The starting design was a 64-residue minibinder directed at a bacterial BspA family leucine-rich repeat surface protein. It lay across the target's repeats, touching them with its first and third strands, its helix and several loops. No experiments informed this work: all structures and binding effects are computational predictions.

Target sequence: MSKYKYTPKTKKELIELIEDESIYLGDIDTKYITDMSYLFAGCTRKDFSGIETWNTSNVENMSHMFANCEFFNQDISGWDVGNVVVMVSMFYNCTAFNQPLGDWDVSNVVDMKGMFHKCTSFNQNISKWNTSNVEDMAYMFWGCQAFNQDISSWNINCVEIIEDMLENCPIDNSNKPKNLKKLSV

Starting design: EKYREFSMGLGGQKTKEKAEKRAKEEIEDLKKIPGFDPETVEIFIFYNPENRVWEPFIKWEYLL

Here is the predicted structure of the unmutated complex.
Amino acid sequence: MSKYKYTPKTKKELIELIEDESIYLGDIDTKYITDMSYLFAGCTRKDFSGIETWNTSNVENMSHMFANCEFFNQDISGWDVGNVVVMVSMFYNCTAFNQPLGDWDVSNVVDMKGMFHKCTSFNQNISKWNTSNVEDMAYMFWGCQAFNQDISSWNINCVEIIEDMLENCPIDNSNKPKNLKKLSV
Amino acid sequence: EKYREFSMGLGGQKTKEKAEKRAKEEIEDLKKIPGFDPETVEIFIFYNPENRVWEPFIKWEYLL
């Protein structure tokens, strides 16, 4: 007995479904989708209900997925992101976003450039994230005006690009990743 | 005497006009940072047909 009305096989088919706002997002089975980059970028949608049920277990790319979605604030803490490699600007300019992400397995992510750039409401505990494979954190929390969570334990040994990661962010120095200075050269 | 070049993609927008607006808003925020030189700013806007969005990019130089 299927709970889903639609099972897109391609990103193009998925885009066509989400562009029709009469379609409930929870009616979409995303199990075949490996690329969700830009999926909602620049949309004016205010109601993302049902997206929490999406099967993200095969997704490898979430770059810009919600970029410029100023109203986005749906609880996606239950998503399986264990295969995601790229989260570049995933929540860029998501000014309302403040949902728990601490239980996400981000251990395969290589690129987090700008992931929370201008997420002015975001202040969730992500101290447990395994960042050991991340190579780019440039602008990651640029303009996160509410963010002050303890990320001092993050492993940033593979990070090669980190400019302006915490610019315009009120995070306490004791909560910042260690050894940031060696990357500013 | 030393400059660093920076570049940033500003996500996608549904119209070219919104992408241009996003780029201008980001440049205004960057002007608040000491050492930012607005005369070095280059704006690039292109259409991404696979994702059906207009993507603004900016590049600028920063005096260290």

At one end of the interface, binder residues Asn51, Val53 and Glu55 gathered around the target's Tyr38, while binder Arg52 paired with target Glu16 and Glu19. In the middle, the binder loop from Leu10 to Lys14 met the target's Gly42 and Asn68, and the binder helix faced target Tyr92, His117 and Lys118. At the far end, binder Phe6, Met8, Ile33 and Trp60 covered a patch including the target's Tyr139, Trp142 and Glu163.

Trial 1, I33L, was favored by the calculation. In a binder loop, Ile33 had rested against the target's Trp142 and Glu167, whereas Leu33 kept only Glu167. Elsewhere, binder Ser7 and Glu26 lost hydrogen bonds to target Lys113 and His117, and binder Trp60 left target Tyr139. These losses did not explain the improvement, but the Leu33 design became the current lead.

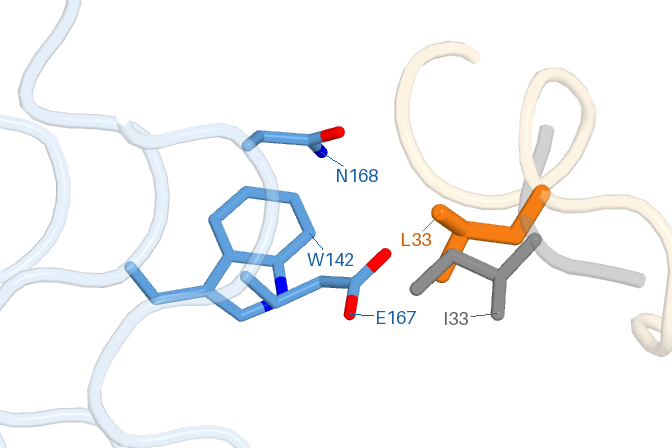
I33L near target Trp142, Glu167 and Asn168, with the old side chain in gray, the new one in orange and target residues in blue. These views use one predicted model apiece and draw its polar contacts as dashes; only those that persist from model to model count as bonds in the text.

In trial 2, E55R gave a much poorer predicted binder. Glu55, on the binder's third strand, had lain against the target's Tyr38 and hydrogen-bonded to it. With arginine, no binding arrangement could be predicted reliably. A carboxylate is a good acceptor for a tyrosine hydroxyl, and the longer, positive side chain probably could not take over that role.

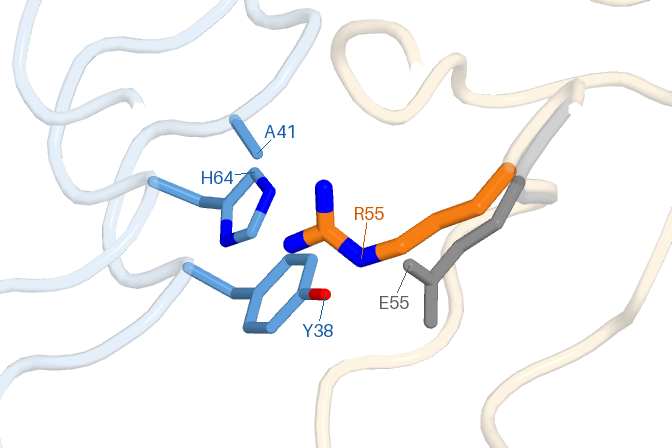
E55R laid onto the earlier design's pose, with target Tyr38, Ala41 and His64.

Trial 3 tried E55Y at the same position, and the calculation strongly disfavored it. The binder's placement was again uncertain. Tyrosine can both stack and hydrogen-bond, but its bulky, neutral ring was apparently no replacement for a carboxylate beside the target's Tyr38.

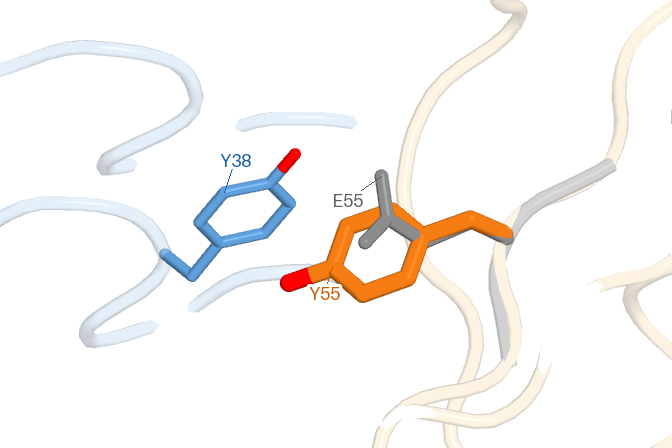
E55Y laid onto the earlier design's pose, beside target Tyr38.

V53M, in trial 4, made a poorer predicted binder. Val53, also on the third strand, had sat against the target's Tyr38. Met53 found no consistent partner, and the binder settled in a different orientation. Valine is compact and suits a strand, so the longer, more flexible methionine may have fitted this spot less well.

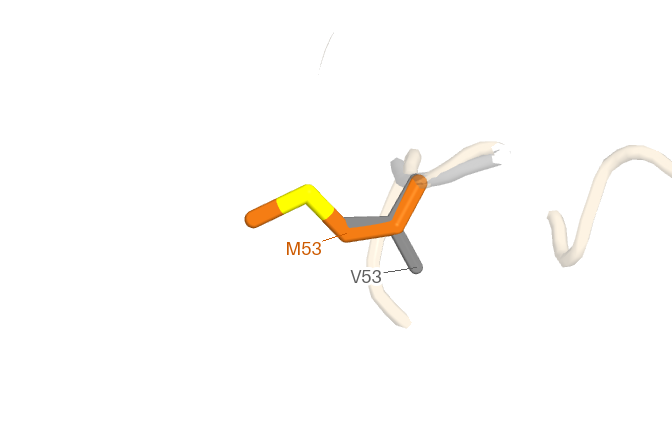
V53M, with the old binder laid onto the new pose and no target residue close enough to be drawn.

Trial 5 combined L10A and V53Y and was heavily disfavored by the calculation. Binder Leu10 had touched the target's Tyr92 and made a backbone hydrogen bond to target Asn68, while Val53 had met target Tyr38. The variant could not be placed with confidence. Crowding at position 53 would agree with the methionine result, but this trial could not separate the two substitutions.

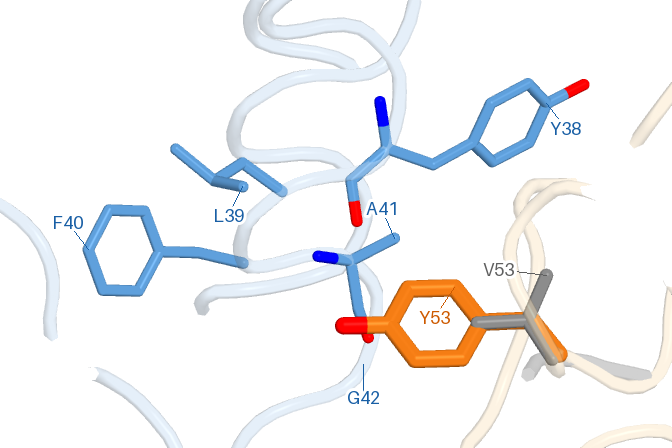
V53Y laid onto the earlier design's pose, with target residues Tyr38 through Gly42.

Pairing R22Y with E55R in trial 6 produced a far poorer predicted binder, with no dependable model of the complex. Arg22, on the binder's helix, had hydrogen-bonded to the target's Tyr92 while sitting near the like charge of target Lys118. Since E55R had been very damaging alone, little could be learned about Tyr22, except that it did not rescue the design.

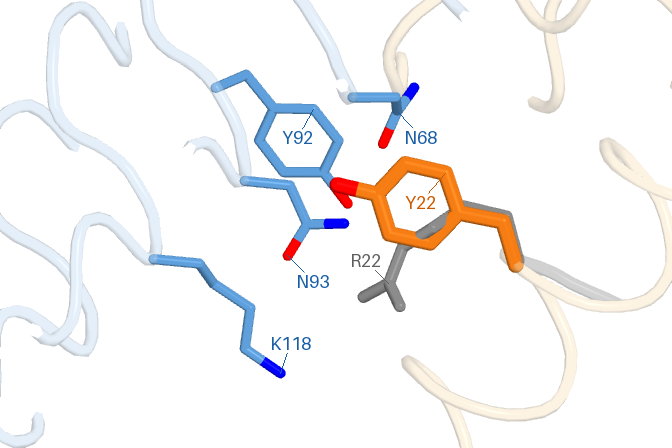
R22Y laid onto the earlier design's pose, with target Asn68, Tyr92, Asn93 and Lys118.

The substitution in trial 7, M8D, was strongly disfavored by the calculation. From the binder's first strand, Met8 had reached the rings of the target's His117 and Tyr139. With aspartate, the binding arrangement became unclear. A short, charged group probably could not cover those rings as a flexible nonpolar chain did, and would be costly to shield from water.

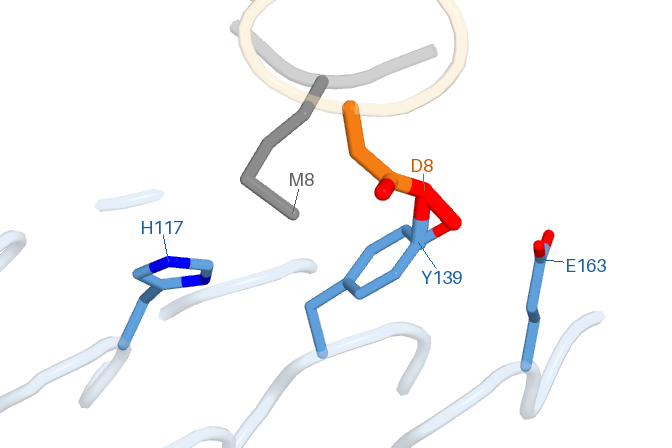
M8D near target His117, Tyr139 and Glu163.

Trial 8 introduced Q13F, a much poorer predicted binder. Gln13, in the loop after the binder's first strand, had leaned on the target's Asn68, and phenylalanine left no trustworthy placement. A rigid, hydrophobic ring may have been ill suited to that polar neighbor.

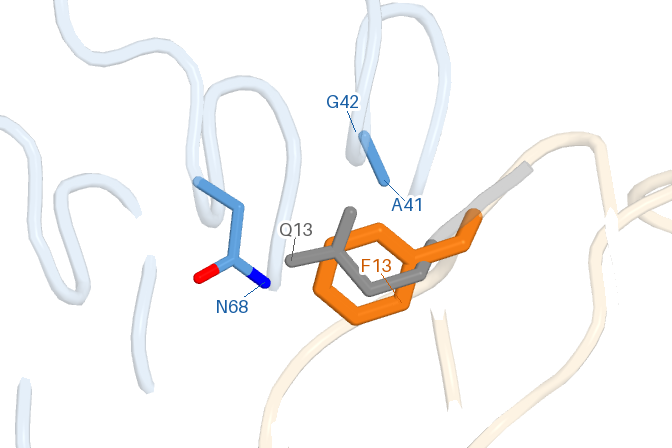
Q13F near target Ala41, Gly42 and Asn68.

In trial 9, the calculation disfavored N51Y by a wide margin. Asn51, in the loop before the binder's third strand, had hydrogen-bonded to the target's Lys11 and nestled against target Tyr38. The tyrosine variant had no reliable docked position. The small amide could serve both neighbors at once, which a large ring likely could not.

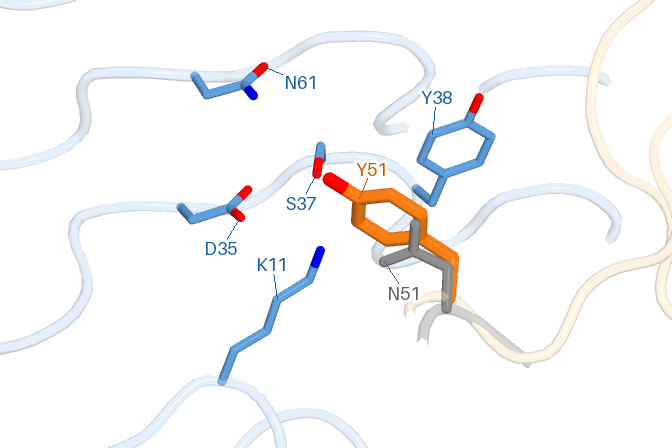
N51Y laid onto the earlier design's pose, with target Lys11, Asp35, Ser37 and Tyr38.

G12Y followed in trial 10 and gave a far poorer predicted binder. Binder Gly12 had used its backbone to hydrogen-bond with the backbone of the target's Gly42 and with target Asn68. With tyrosine, the complex could not be modelled confidently. Glycine permits close approach and unusual backbone angles, and a bulky side chain plausibly interfered with either.

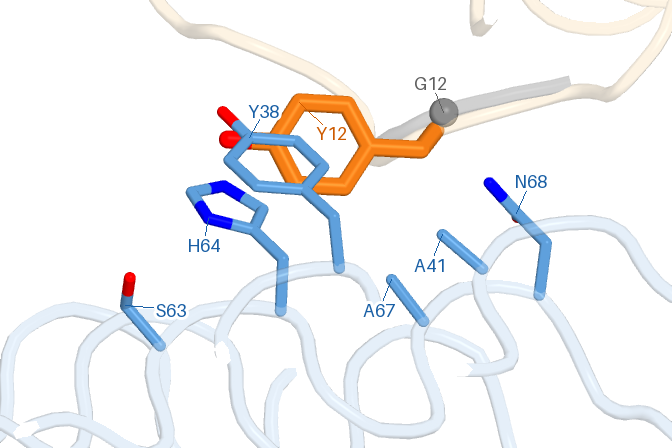
G12Y laid onto the earlier design's pose, with target Tyr38, Ala41, His64, Ala67 and Asn68.

Trial 11 made K14N and R52I together, and the pair was sharply disfavored by the calculation. In the current lead, binder Lys14 hydrogen-bonded to the backbone of the target's Ala41 and lay along target Gly42 and Cys43, while binder Arg52 formed a salt bridge with target Glu19. The variant's placement was uncertain. Both substitutions removed a long, positive side chain, and either or both could have been responsible.

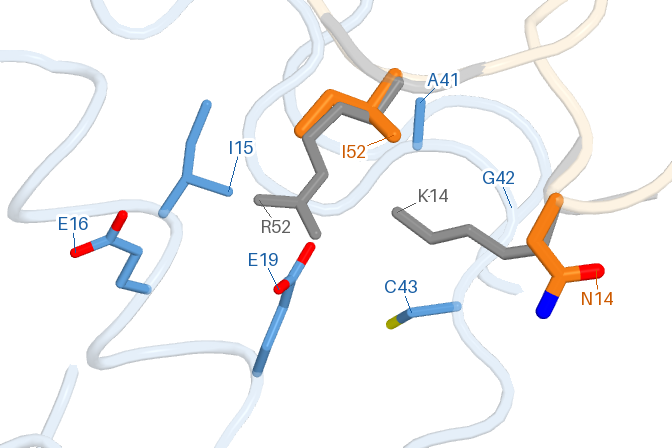
K14N and R52I laid onto the earlier design's pose, with target Ile15, Glu16, Glu19, Ala41, Gly42 and Cys43.

With E26D in trial 12, predicted binding was about the same. Glu26, on the binder's helix, had formed a salt bridge with the target's Lys118. Asp26 kept it and added a hydrogen bond to target Tyr92. Either length of acidic side chain seemed acceptable here, and the current lead retained glutamate.

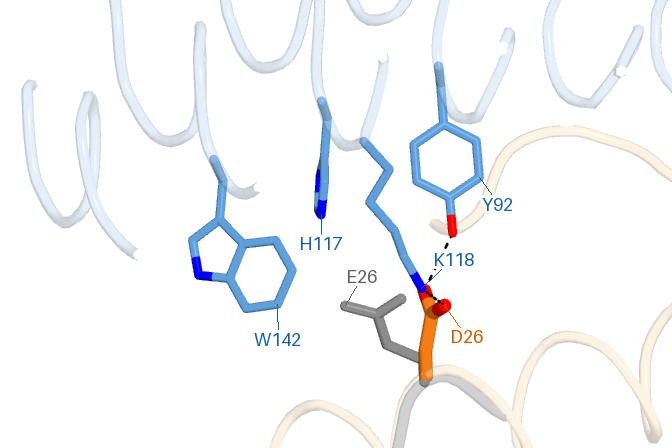
E26D near target Tyr92, His117, Lys118 and Trp142.

Trial 13 returned to the third strand with E55K, which made a much poorer predicted binder. As with arginine and tyrosine, no convincing arrangement emerged. Because the neutral replacement had fared badly too, positive charge alone was an unlikely explanation. All three removed the carboxylate that had hydrogen-bonded to the target's Tyr38.

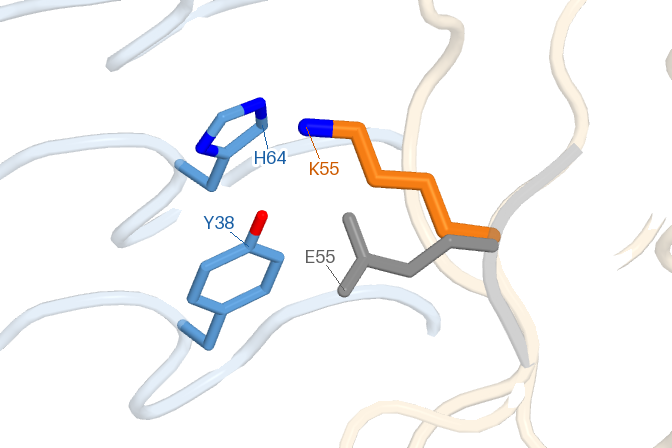
E55K laid onto the earlier design's pose, with target Tyr38 and His64.

In trial 14, S7D together with L10A was favored by the calculation. Binder Asp7, like the serine before it, only grazed the target's Tyr139. Ala10 preserved both the backbone hydrogen bond to target Asn68 and the contact with target Tyr92, so leucine's bulk appeared unnecessary. Meanwhile, binder Glu26 traded its salt bridge with target Lys118 for a hydrogen bond and close contact with target His117.

Neither substitution could be credited alone, and both entered the current lead. The tolerance of Ala10 here suggested, without proving, that V53Y had been the trouble in trial 5.

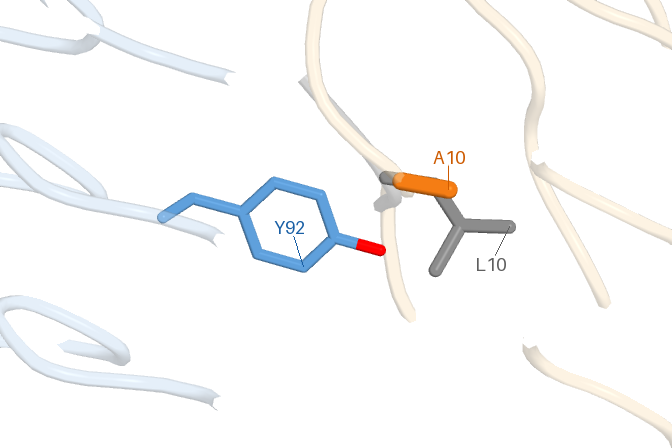
L10A beside target Tyr92.

R52Q, the substitution in trial 15, yielded a far poorer predicted binder. Arg52 had stretched from the binder's third strand over the target's Ile15 and Glu19, forming a salt bridge with the latter. The shorter, neutral Gln52 merely brushed that glutamate. Contacts also shifted at the far end: binder Arg4 gained a salt bridge with target Asp164 and binder Phe6 moved from target Glu163 to His117, while binder Leu30 lost target Trp142. Arginine's reach and charge, also removed in trial 11, probably helped hold the binder in position.

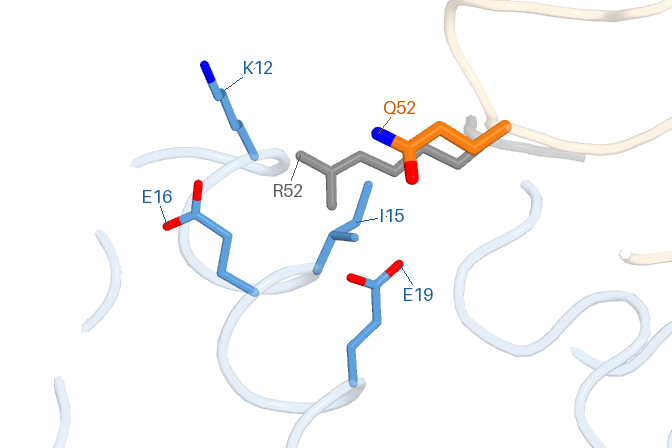
R52Q near target Lys12, Ile15, Glu16 and Glu19.

Trial 16 tested R22W, which the calculation strongly disfavored. Binder Arg22 had touched the target's Asn68 and Tyr92 and hydrogen-bonded to the tyrosine. Trp22 kept the Tyr92 interactions and removed the like charge near target Lys118, which again paired with binder Glu26. However, the Asn68 contact disappeared, Glu26 no longer lay against target His117, and binder Leu30 and Leu33 both lost their contacts with target Trp142. The bulky ring may have displaced the helix, outweighing any electrostatic relief.

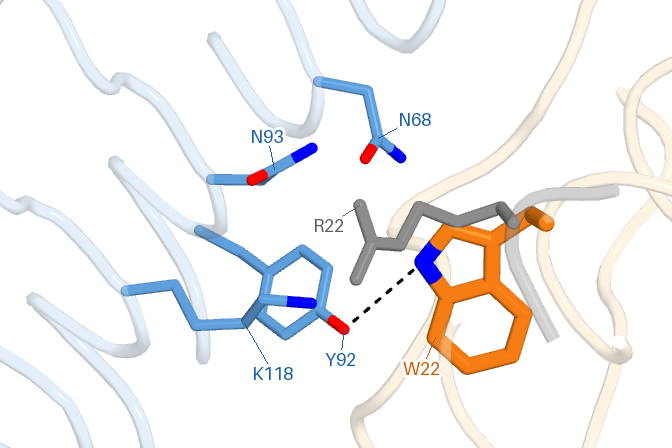
R22W near target Asn68, Tyr92, Asn93 and Lys118.

In trial 17, Y62K gave a better predicted binder. Tyr62, on the binder's third strand, had made no lasting contact with the target. Lys62 formed salt bridges with the target's Glu163 and Asp164, and its long, positive side chain likely suited this acidic pair. Binder Met8 also gained a contact with target Trp142, as did binder Val53 with target Ala41. The substitution was kept.

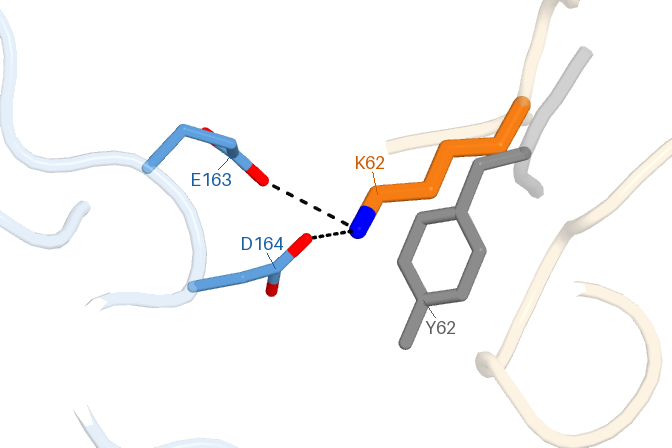
Y62K near target Glu163 and Asp164.

That design, carrying S7D, L10A, I33L and Y62K, was the best overall and a far better predicted binder than the start. In its confidently modelled interface, binder Asp7 also formed a salt bridge with the target's Lys113 and a backbone hydrogen bond to target Tyr139.

Final design: EKYREFDMGAGGQKTKEKAEKRAKEEIEDLKKLPGFDPETVEIFIFYNPENRVWEPFIKWEKLL

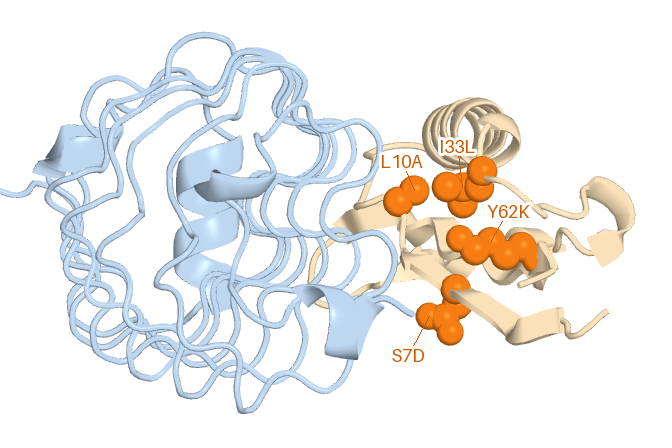
The final complex, with the target in pale blue, the binder in pale orange and side chains that differ from the start as orange spheres.

Taken together, the predictions favored a close fit around the target's Tyr38, with a carboxylate at binder position 55, a compact valine at 53 and a small amide at 51. In the central binder loop, they favored Gly12 and Gln13 against the target's Gly42 and Asn68, while alanine sufficed at position 10. The target's His117, Tyr139 and Trp142 were best matched by nonpolar side chains, notably binder Met8, supported by Leu30 and Leu33. On the binder's helix, the preferred residues were arginine at 22, facing target Tyr92, and either acid at 26.

The calculations also favored long, positive side chains opposite the target's two acidic patches: binder Arg52 at Glu16 and Glu19, and binder Lys62 at Glu163 and Asp164. They argued against removing the charge at binder position 52 or 55, putting an acid at 8, or placing aromatic rings at 12, 13, 22, 51 or 55. The one improvement that came with new salt bridges from the substituted residue in its own trial arose at a previously idle position, where a complementary charge could be added without giving up an existing contact.